# Variants of a minibinder against acyl-coenzyme A thioesterase 13

The target was acyl-coenzyme A thioesterase 13 from Petrosaviidae.

Target sequence: MAKLTGRGSNGGATNEALREWRHHGSKLYDAFTVSGLRVDAIQPGRVLCSFTIPPRLTNASSKRMHGGAVASLVDLVGSAVFFAGGSPKTGVTVEITVSYLDAAHANEEIEIEARVLGIGETTGCVTVEVRRKGTGEVLAHGRITKYLAVSSKL

Starting binder: GRRPLLTVTISLEEEGGEKTARIIFEESKDFAARPDASERRRARALLADDDFLDDFADDFVRSLARRFGSRPISVERSREGDRVIFTFRFR

Computed backbone of the complex, before any changes:
């Protein structure tokens, strides 16, 4: 189960962001939280998660986490940052780019940190960094571009 | 440290109730700025490795199927120059 470990002066906005994130990503979010995804911090423009890699998400021989599972985490965690600004928004993800440097293995712990590059009225861009926890070694970089739904402005 | 060998781009499009996901595998864009023949050979070996590509696509397609609430209707695989492209359609 995902657990909120961050502490912020905007606690109401943080709770709303987590609720909206869970609602809009429900099946993927639930699948990863059952697998041990944890929310370590959620702040305006930033989300940090930890994840212990279950063997089922790894290659049986090499024990390396599958690249597709990494991309799924980038998608899930990166999308969360659009909710972390205190206002719920819906949007259509139109592009996810992931650059792979290395991989972590079964039972290792990784961090997934998402940050806003920019959010306008109709578009948003987020970066995601996947690191081996403890060492800080970068394993992958991600970027997500969304077209955002128009919300009430008045 | 190391720089990436591959860049993977996933494009999502929805039109008329049909959802399309395109997964594009290519050599890292970092190679354009600082080419390295050894790294390019390794990247091309991954792009030629059907098991690697299929495992990647299968894992990510499962996440898309959960997100969209349906399994893909079709899958196509193609190659455009140095790029490998998977196209998945969902109802």
């Amino acid at each position: 189960m995902a657990k909120l470990t961050g502490r912020g002066s905007n606690g109401g906005a943080t709770n709303e962001a987590l609720r909206e994130w869970r609602h809009h990503g429900s099946k993927l979010y639930d699948a990863f939280t059952v697998s041990g995804l944890r929310v370590d911090a959620i702040q305006p423009g930033r989300v940090l998660c930890s994840f212990t890699i279950p063997p089922r998400l790894t290659n049986a021989s090499s024990k390396r986490m599958h690249g597709g599972a990494v991309a799924s985490l980038v998608d899930l965690v990166g999308s969360a940052v659009f909710f972390a600004g205190g206002s719920p928004k819906t949007g259509v993800t139109v592009e996810i780019t992931v650059s792979y440097l290395d991989a972590a293995h079964a039972n290792e712990e990784i961090e997934i940190e998402a940050r806003v590059l920019g959010i306008g009225e109709t578009t948003g861009c987020v970066t995601v960094e996947v690191r081996r926890k403890g060492t800080g070694e970068v394993l992958a970089h991600g970027r997500i571009t969304k077209y955002l739904a128009v919300s009430s402005k008045l | 440290g190391r720089r990436p060998l591959l860049t993977v781009t996933i494009s999502l499009e929805e039109e008329g109730g049909e959802k399309t996901a395109r997964i594009i595998f290519e050599e890292s864009k970092d190679f354009a700025a600082r080419p390295d023949a050894s790294e390019r050979r390794r990247a091309r070996a991954l792009l030629a490795d059907d098991d690697f590509l299929d495992d990647f696509a299968d894992d990510f397609v499962r996440s898309l199927a959960r997100r969209f609430g349906s399994r893909p209707i079709s899958v196509e695989r193609s190659r455009e120059g140095d790029r490998v492209i998977f196209t998945f359609r969902f109802r």

All structures and binding effects described here were predicted, and none was measured.

## Variant 1

The binder received valine in place of Glu18, proline in place of Lys29 and isoleucine in place of Leu64, in its second strand, a loop and its second helix, respectively. None of the original residues steadily touched the target. Predicted binding was about the same, and the starting design remained the running best. The replacements also lacked steady contacts, which probably explained their tolerance.

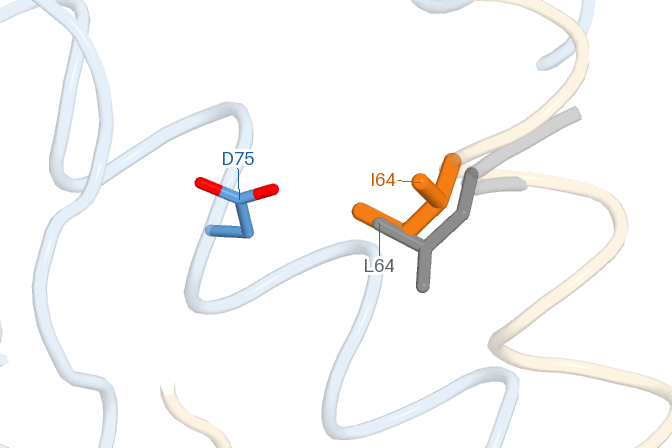
Isoleucine in place of binder Leu64, with target Asp75; close-ups show old side chains in gray, new ones in orange and target residues in blue. Dashes in these pictures mark polar contacts in a single prediction; some don't hold up in repeat predictions, and the text doesn't count them.

## Variant 2

Phenylalanine was put in place of Ile10, in the binder's first strand, which packed against target Ile96 and hydrogen-bonded to it backbone to backbone. The variant was less likely to bind, by the model, and was dropped. No reliable pose emerged; the aromatic ring may have been too bulky to fit beside the paired strands.

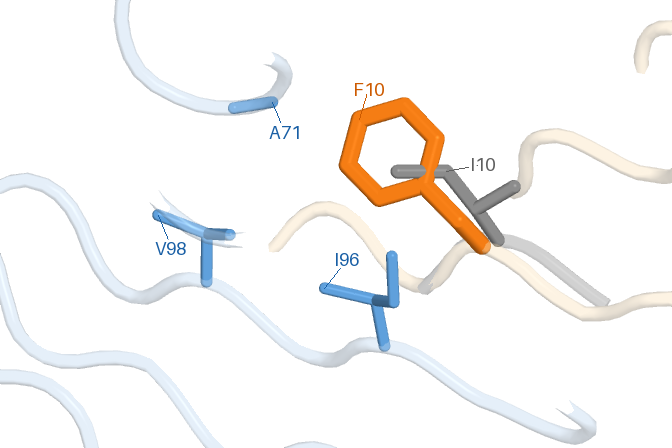
Phenylalanine in place of binder Ile10, with target Ala71, Ile96 and Val98.

## Variant 3

Glycine was introduced in place of Thr7, a first-strand residue that only grazed target Thr97, Val98 and Ser99. Predicted binding worsened, so threonine stayed. The complex could not be modelled confidently. Threonine favors extended strands, whereas flexible glycine may have loosened the segment that paired with the target.

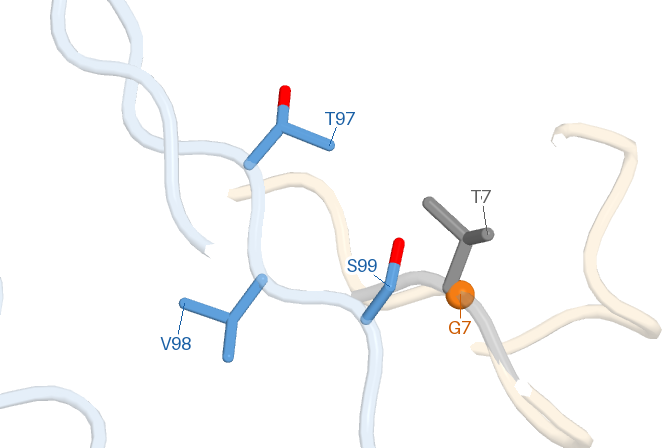
Glycine in place of binder Thr7, with target Thr97, Val98 and Ser99.

## Variant 4

This variant had leucine in place of Phe56, which lay in the binder's second helix and rested against target Gly67, Gly68 and Tyr100. It was predicted to bind worse and was not kept. With no dependable pose, the cause remained uncertain.

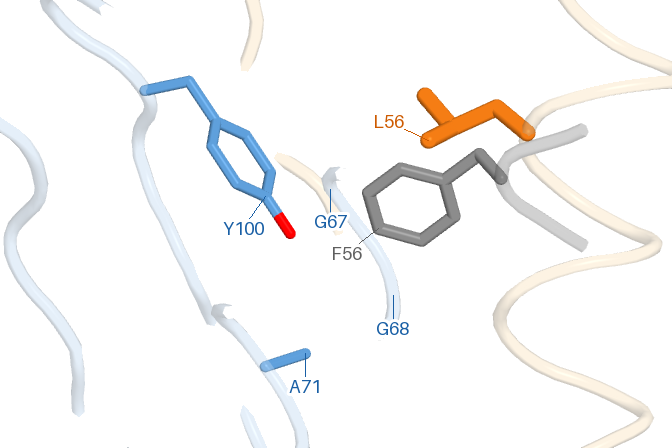
Leucine in place of binder Phe56, with target Gly67, Gly68, Ala71 and Tyr100.

## Variant 5

Proline was put in place of Leu5, whose backbone in the binder's first strand hydrogen-bonded to that of target Tyr100. By the model, binding became less likely, and leucine was retained. The binder's placement was uncertain. Proline lacks an amide hydrogen and restricts the backbone, either of which could have disturbed strand pairing.

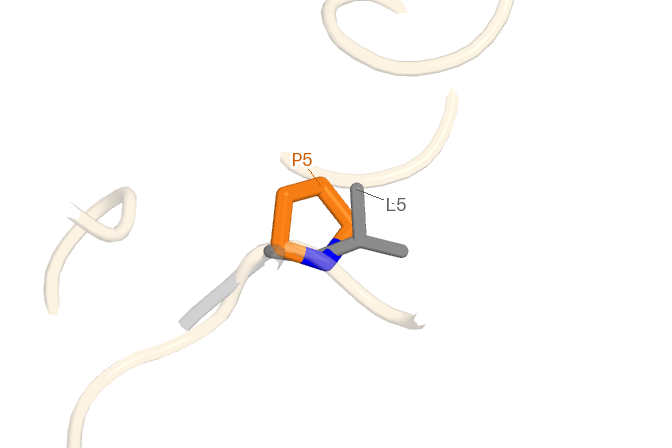
Proline in place of binder Leu5, with no target residue near enough to draw.

## Variant 6

Glutamine was tried in place of Phe56, the binder helix residue lying against target Gly67, Gly68 and Tyr100. The variant was predicted to bind better and became the running best.

Gln56 made no steady target contact, but the interface shifted. Binder Thr7 now packed on target Ser99, binder Thr9 hydrogen-bonded to target Thr97, and binder Phe60 gained contact with target Gly67 while leaving Ser72. The benefit may have come from this resettling. Because leucine had fared worse, removing the ring was not a sufficient explanation; a polar side chain may have suited the position.

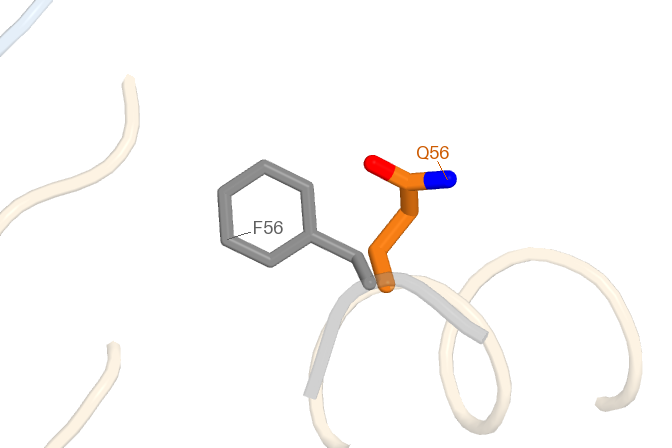
Glutamine in place of binder Phe56, with the old binder overlaid on the new pose and no target residue near enough to draw.

## Variant 7

The change was isoleucine in place of Phe60, a second-helix residue then packed against target Gly67, Gly68 and Tyr100. Binding was less likely, by the model, and the running best stood.

Ile60 reached only target Gly68. Binder Pro4 and Asp59 gained packing on target Tyr100 and Gly68, respectively, but binder Thr7 lost its packing on Ser99. Isoleucine, branched close to the backbone, probably fitted this helical site poorly.

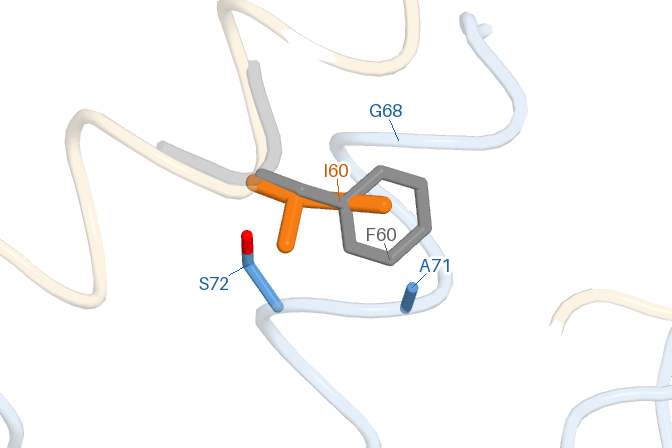
Isoleucine in place of binder Phe60, with the old binder overlaid on the new pose, beside target Gly68, Ala71 and Ser72.

## Variant 8

Glycine was put in place of Arg2, a binder loop residue that formed a salt bridge with target Asp102. The variant was predicted to bind worse and was set aside. Gly2 merely brushed target Leu101, so losing the charge pair was the likely cause.

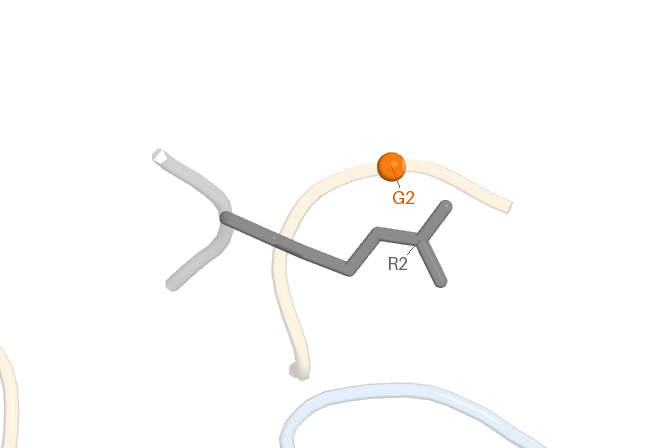
Glycine in place of binder Arg2, with the old binder overlaid on the new pose and no target residue near enough to draw.

## Variant 9

The binder received serine in place of Thr9, leucine in place of Ala21 and aspartate in place of Ala57. Thr9, in the first strand, packed on target Glu95 and hydrogen-bonded to Thr97; the alanines, in the second strand and second helix, had no steady target contact. The variant was far less likely to bind, by the model, and was discarded.

No trustworthy pose was obtained. Serine may have weakened the strand's contacts, or the larger replacements for alanine may have disturbed the fold, but the effects could not be separated.

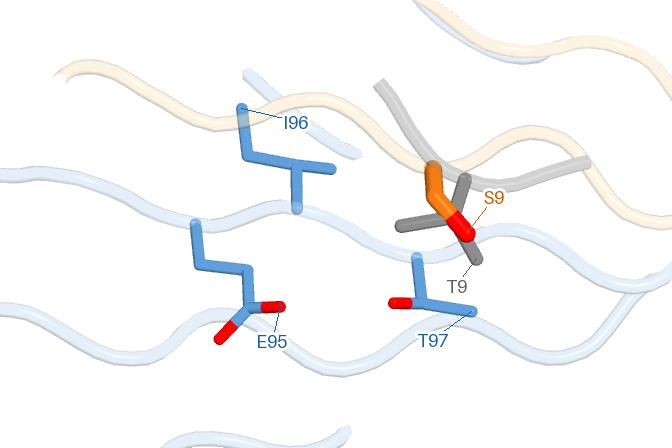
Serine in place of binder Thr9, with target Glu95, Ile96 and Thr97.

## Variant 10

Methionine was introduced in place of Ser63, a second-helix residue that by then only skimmed target Gly68, Ala69 and Ser72. Predicted binding improved, making this the running best. Met63 packed against target Ala71, and binder Leu12 gained contact with target Thr93. The long, nonpolar side chain probably filled space above the target helix that serine had left open.

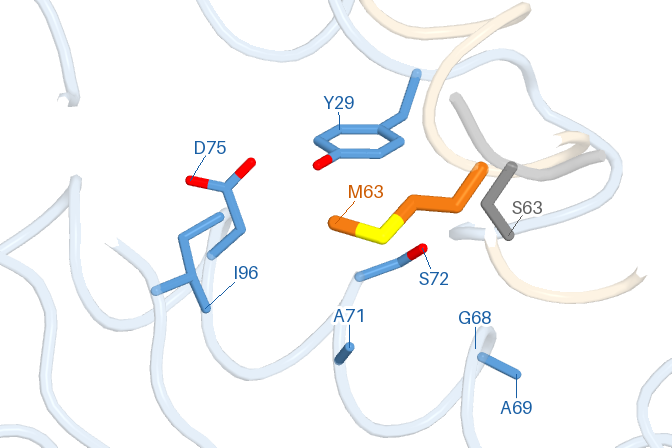
Methionine in place of binder Ser63, with target Tyr29, Gly68, Ala69, Ala71, Ser72, Asp75 and Ile96.

## Variant 11

Aspartate was put in place of Arg67, which extended from the binder's second helix to form a salt bridge with target Asp75 and a hydrogen bond with Thr93. The variant was predicted to bind far worse, and arginine stayed. Asp67 sat close to target Asp75, presumably turning attraction into repulsion between negative charges.

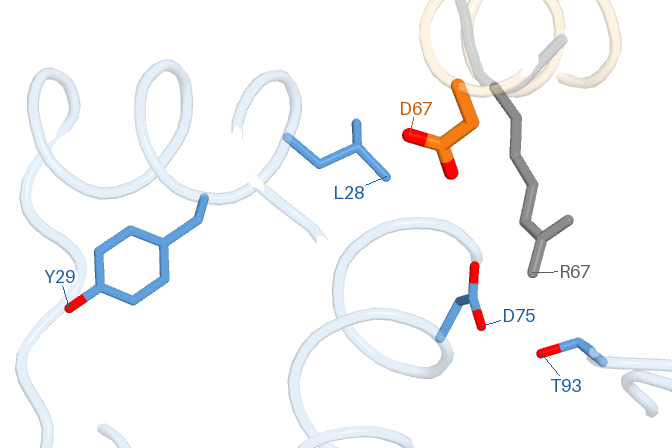
Aspartate in place of binder Arg67, with target Leu28, Tyr29, Asp75 and Thr93.

## Variant 12

This variant carried aspartate in place of Phe60, whose ring lay against target Gly67, Gly68 and Ala71. By the model, it was far less likely to bind, so it was dropped. Its pose was unreliable. A short, charged side chain was probably costly to bury against a patch offering no compensating charge.

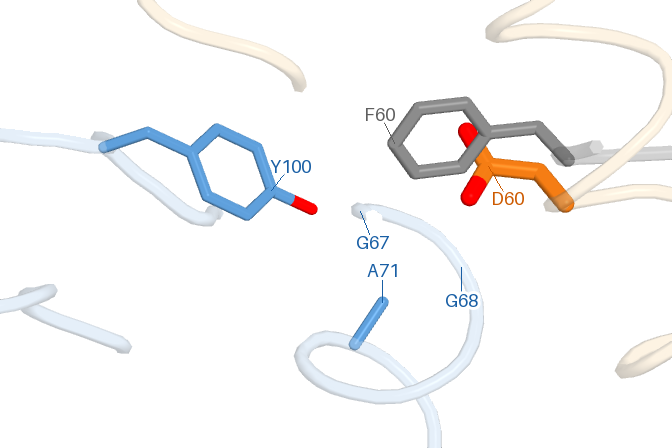
Aspartate in place of binder Phe60, with target Gly67, Gly68, Ala71 and Tyr100.

## Variant 13

Glutamate was put in place of Asp59, a second-helix residue that packed on target His66 and hydrogen-bonded to the backbone of Gly67 and Gly68. Predicted binding was essentially unchanged, and the running best was kept.

Glu59 preserved those contacts and added a hydrogen bond to target His66. Binder Met63 and Arg67 gained packing on target Tyr29 and Leu28, respectively, while binder Leu12 left Thr93. Either carboxylate apparently served equally well.

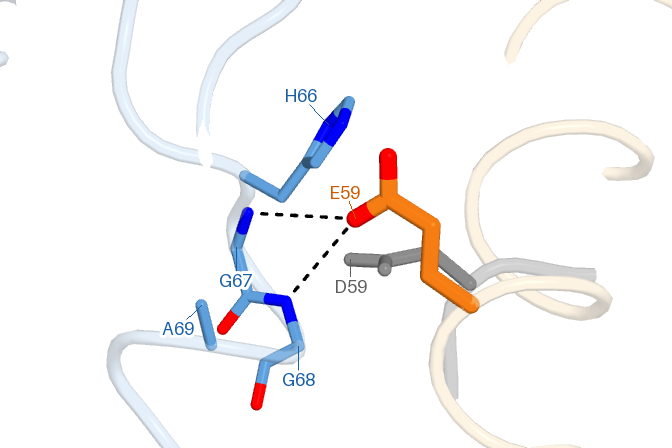
Glutamate in place of binder Asp59, with target His66, Gly67, Gly68 and Ala69.

## Variant 14

Tyrosine was tried in place of Leu6, a first-strand residue whose backbone hydrogen-bonded to that of target Tyr100. The variant was about as likely to bind, by the model, and was not adopted. Tyr6 kept that bond and also packed on target Tyr100, suggesting that the backbone mattered more here than the side chain.

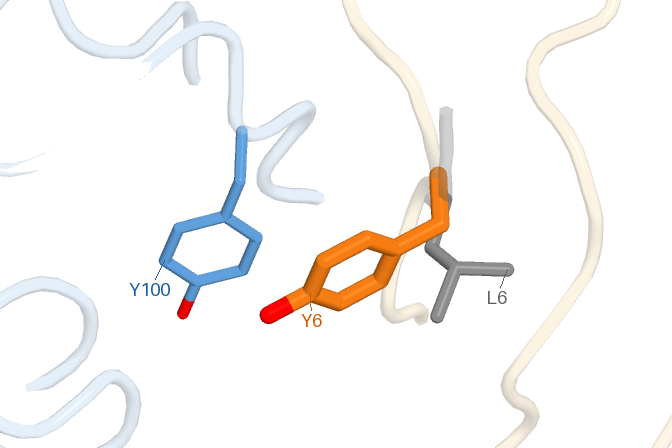
Tyrosine in place of binder Leu6, with target Tyr100.

## Variant 15

Arginine was introduced in place of Ser11, a first-strand residue in only faint contact with target Val94 and Glu95. Binding became more likely, by the model, and the variant took over as the running best. Arg11 packed along target Glu95 and formed a salt bridge with it. This pairing probably outweighed the loss of packing between binder Leu12 and target Thr93.

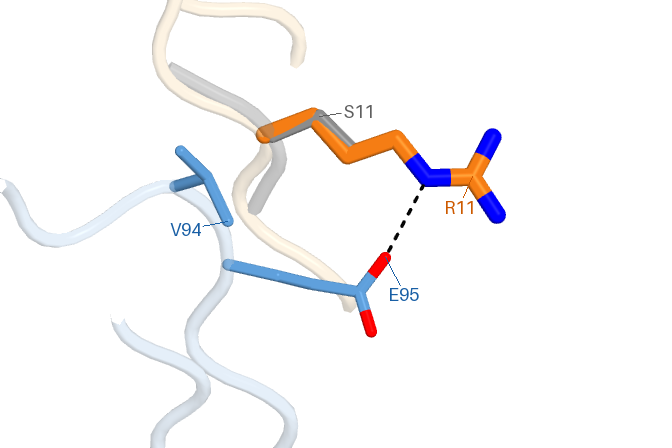
Arginine in place of binder Ser11, with target Val94 and Glu95.

## Variant 16

Serine was restored in place of Met63, which packed on target Ala71. The variant was predicted to bind worse, so methionine remained. Ser63 packed on target Gly68 instead. Together with variant 10, this suggested that the site favored methionine's longer, nonpolar reach.

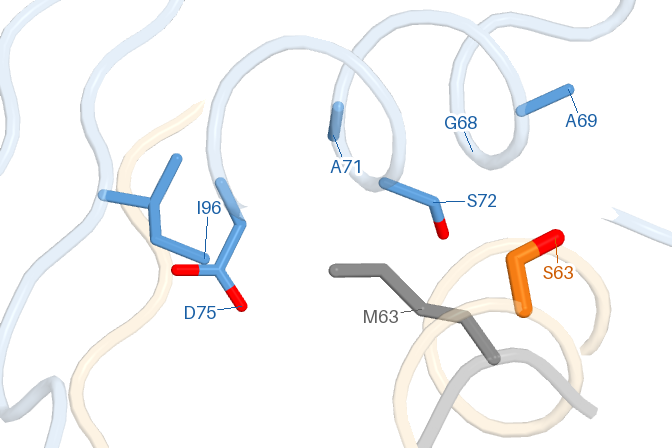
Serine in place of binder Met63, with target Gly68, Ala69, Ala71, Ser72, Asp75 and Ile96.

## Variant 17

Leucine was put in place of Phe60, then packed against target Gly67 and Gly68. Predicted binding hardly changed, and the running best stood.

Leu60 only lightly touched target Gly67, Gly68, Ala71 and Tyr100. Binder Met63 gained packing on target Ser72, while binder Leu6 lost its backbone bond to Tyr100. A ring was apparently dispensable, and leucine may have suited the helix better than isoleucine had.

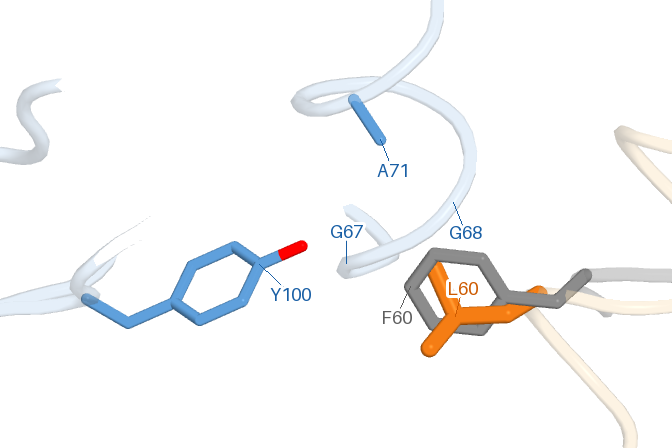
Leucine in place of binder Phe60, with target Gly67, Gly68, Ala71 and Tyr100.

## Variant 18

The binder received valine in place of Ile24, asparagine in place of Asp59 and methionine in place of Phe60. Ile24, in the second strand, had no steady target contact. Asp59 packed on target His66 and Gly68 and hydrogen-bonded to the Gly68 backbone, while Phe60 covered Gly67 and Gly68. The variant was predicted to bind better and became the running best.

Val24 likewise made no steady contact. Asn59 kept the His66 packing and the hydrogen bond, and Met60 reached target Tyr100 as well as both glycines. Binder Met63 shifted from target Ala71 to Gly68. Flexible methionine may have fitted this surface more closely, but no single change could be credited.

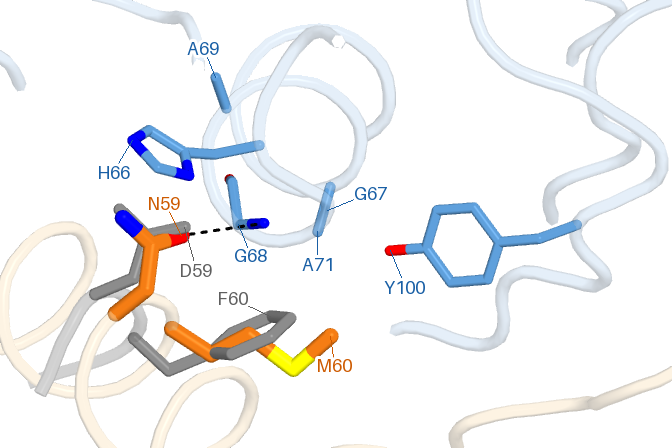
Asparagine in place of binder Asp59 and methionine in place of Phe60, with target His66, Gly67, Gly68, Ala69, Ala71 and Tyr100.

## Final design and target preferences

Variant 18 was the best overall, carrying Arg11, Val24, Gln56, Asn59, Met60 and Met63. It was predicted to bind far better than the starting design, with a confidently modelled interface.

Final binder: GRRPLLTVTIRLEEEGGEKTARIVFEESKDFAARPDASERRRARALLADDDFLDDQADNMVRMLARRFGSRPISVERSREGDRVIFTFRFR

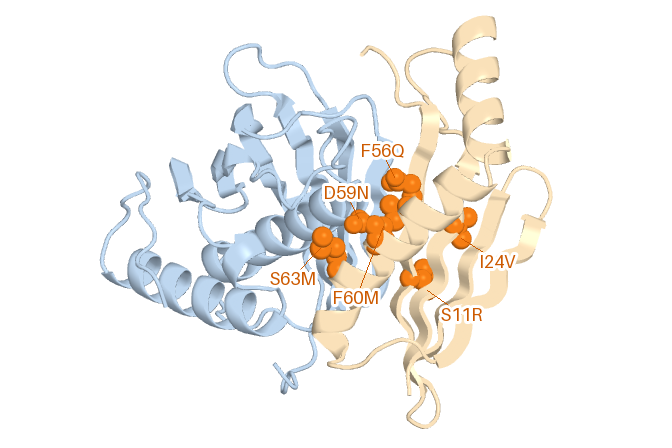
The final complex, with the target in pale blue, the binder in pale orange and side chains differing from the start as orange spheres.

The predictions favored a binder strand paired through backbone hydrogen bonds with target Val94, Ile96, Val98 and Tyr100. Along it, they favored threonine at binder position 7, isoleucine at 10 and arginine at 11, opposite target Glu95. Proline at 5, glycine at 7 and phenylalanine at 10 were disfavored.

On the binder helix, the model preferred glutamine to phenylalanine or leucine at 56. Position 59 accepted aspartate, glutamate or asparagine, each hydrogen-bonding to the target backbone at Gly68. Nonpolar side chains suited the surface around that glycine: methionine at 63, and methionine, phenylalanine or leucine at 60, but not isoleucine or aspartate.

The predictions also favored keeping binder Arg67, opposite target Asp75, and Arg2, although the latter's salt bridge to Asp102 was not among the final contacts. Binder Arg66 paired with target Asp30 in the final model but was never varied. Negative charge at binder position 60 or 67 was among the features most clearly disfavored.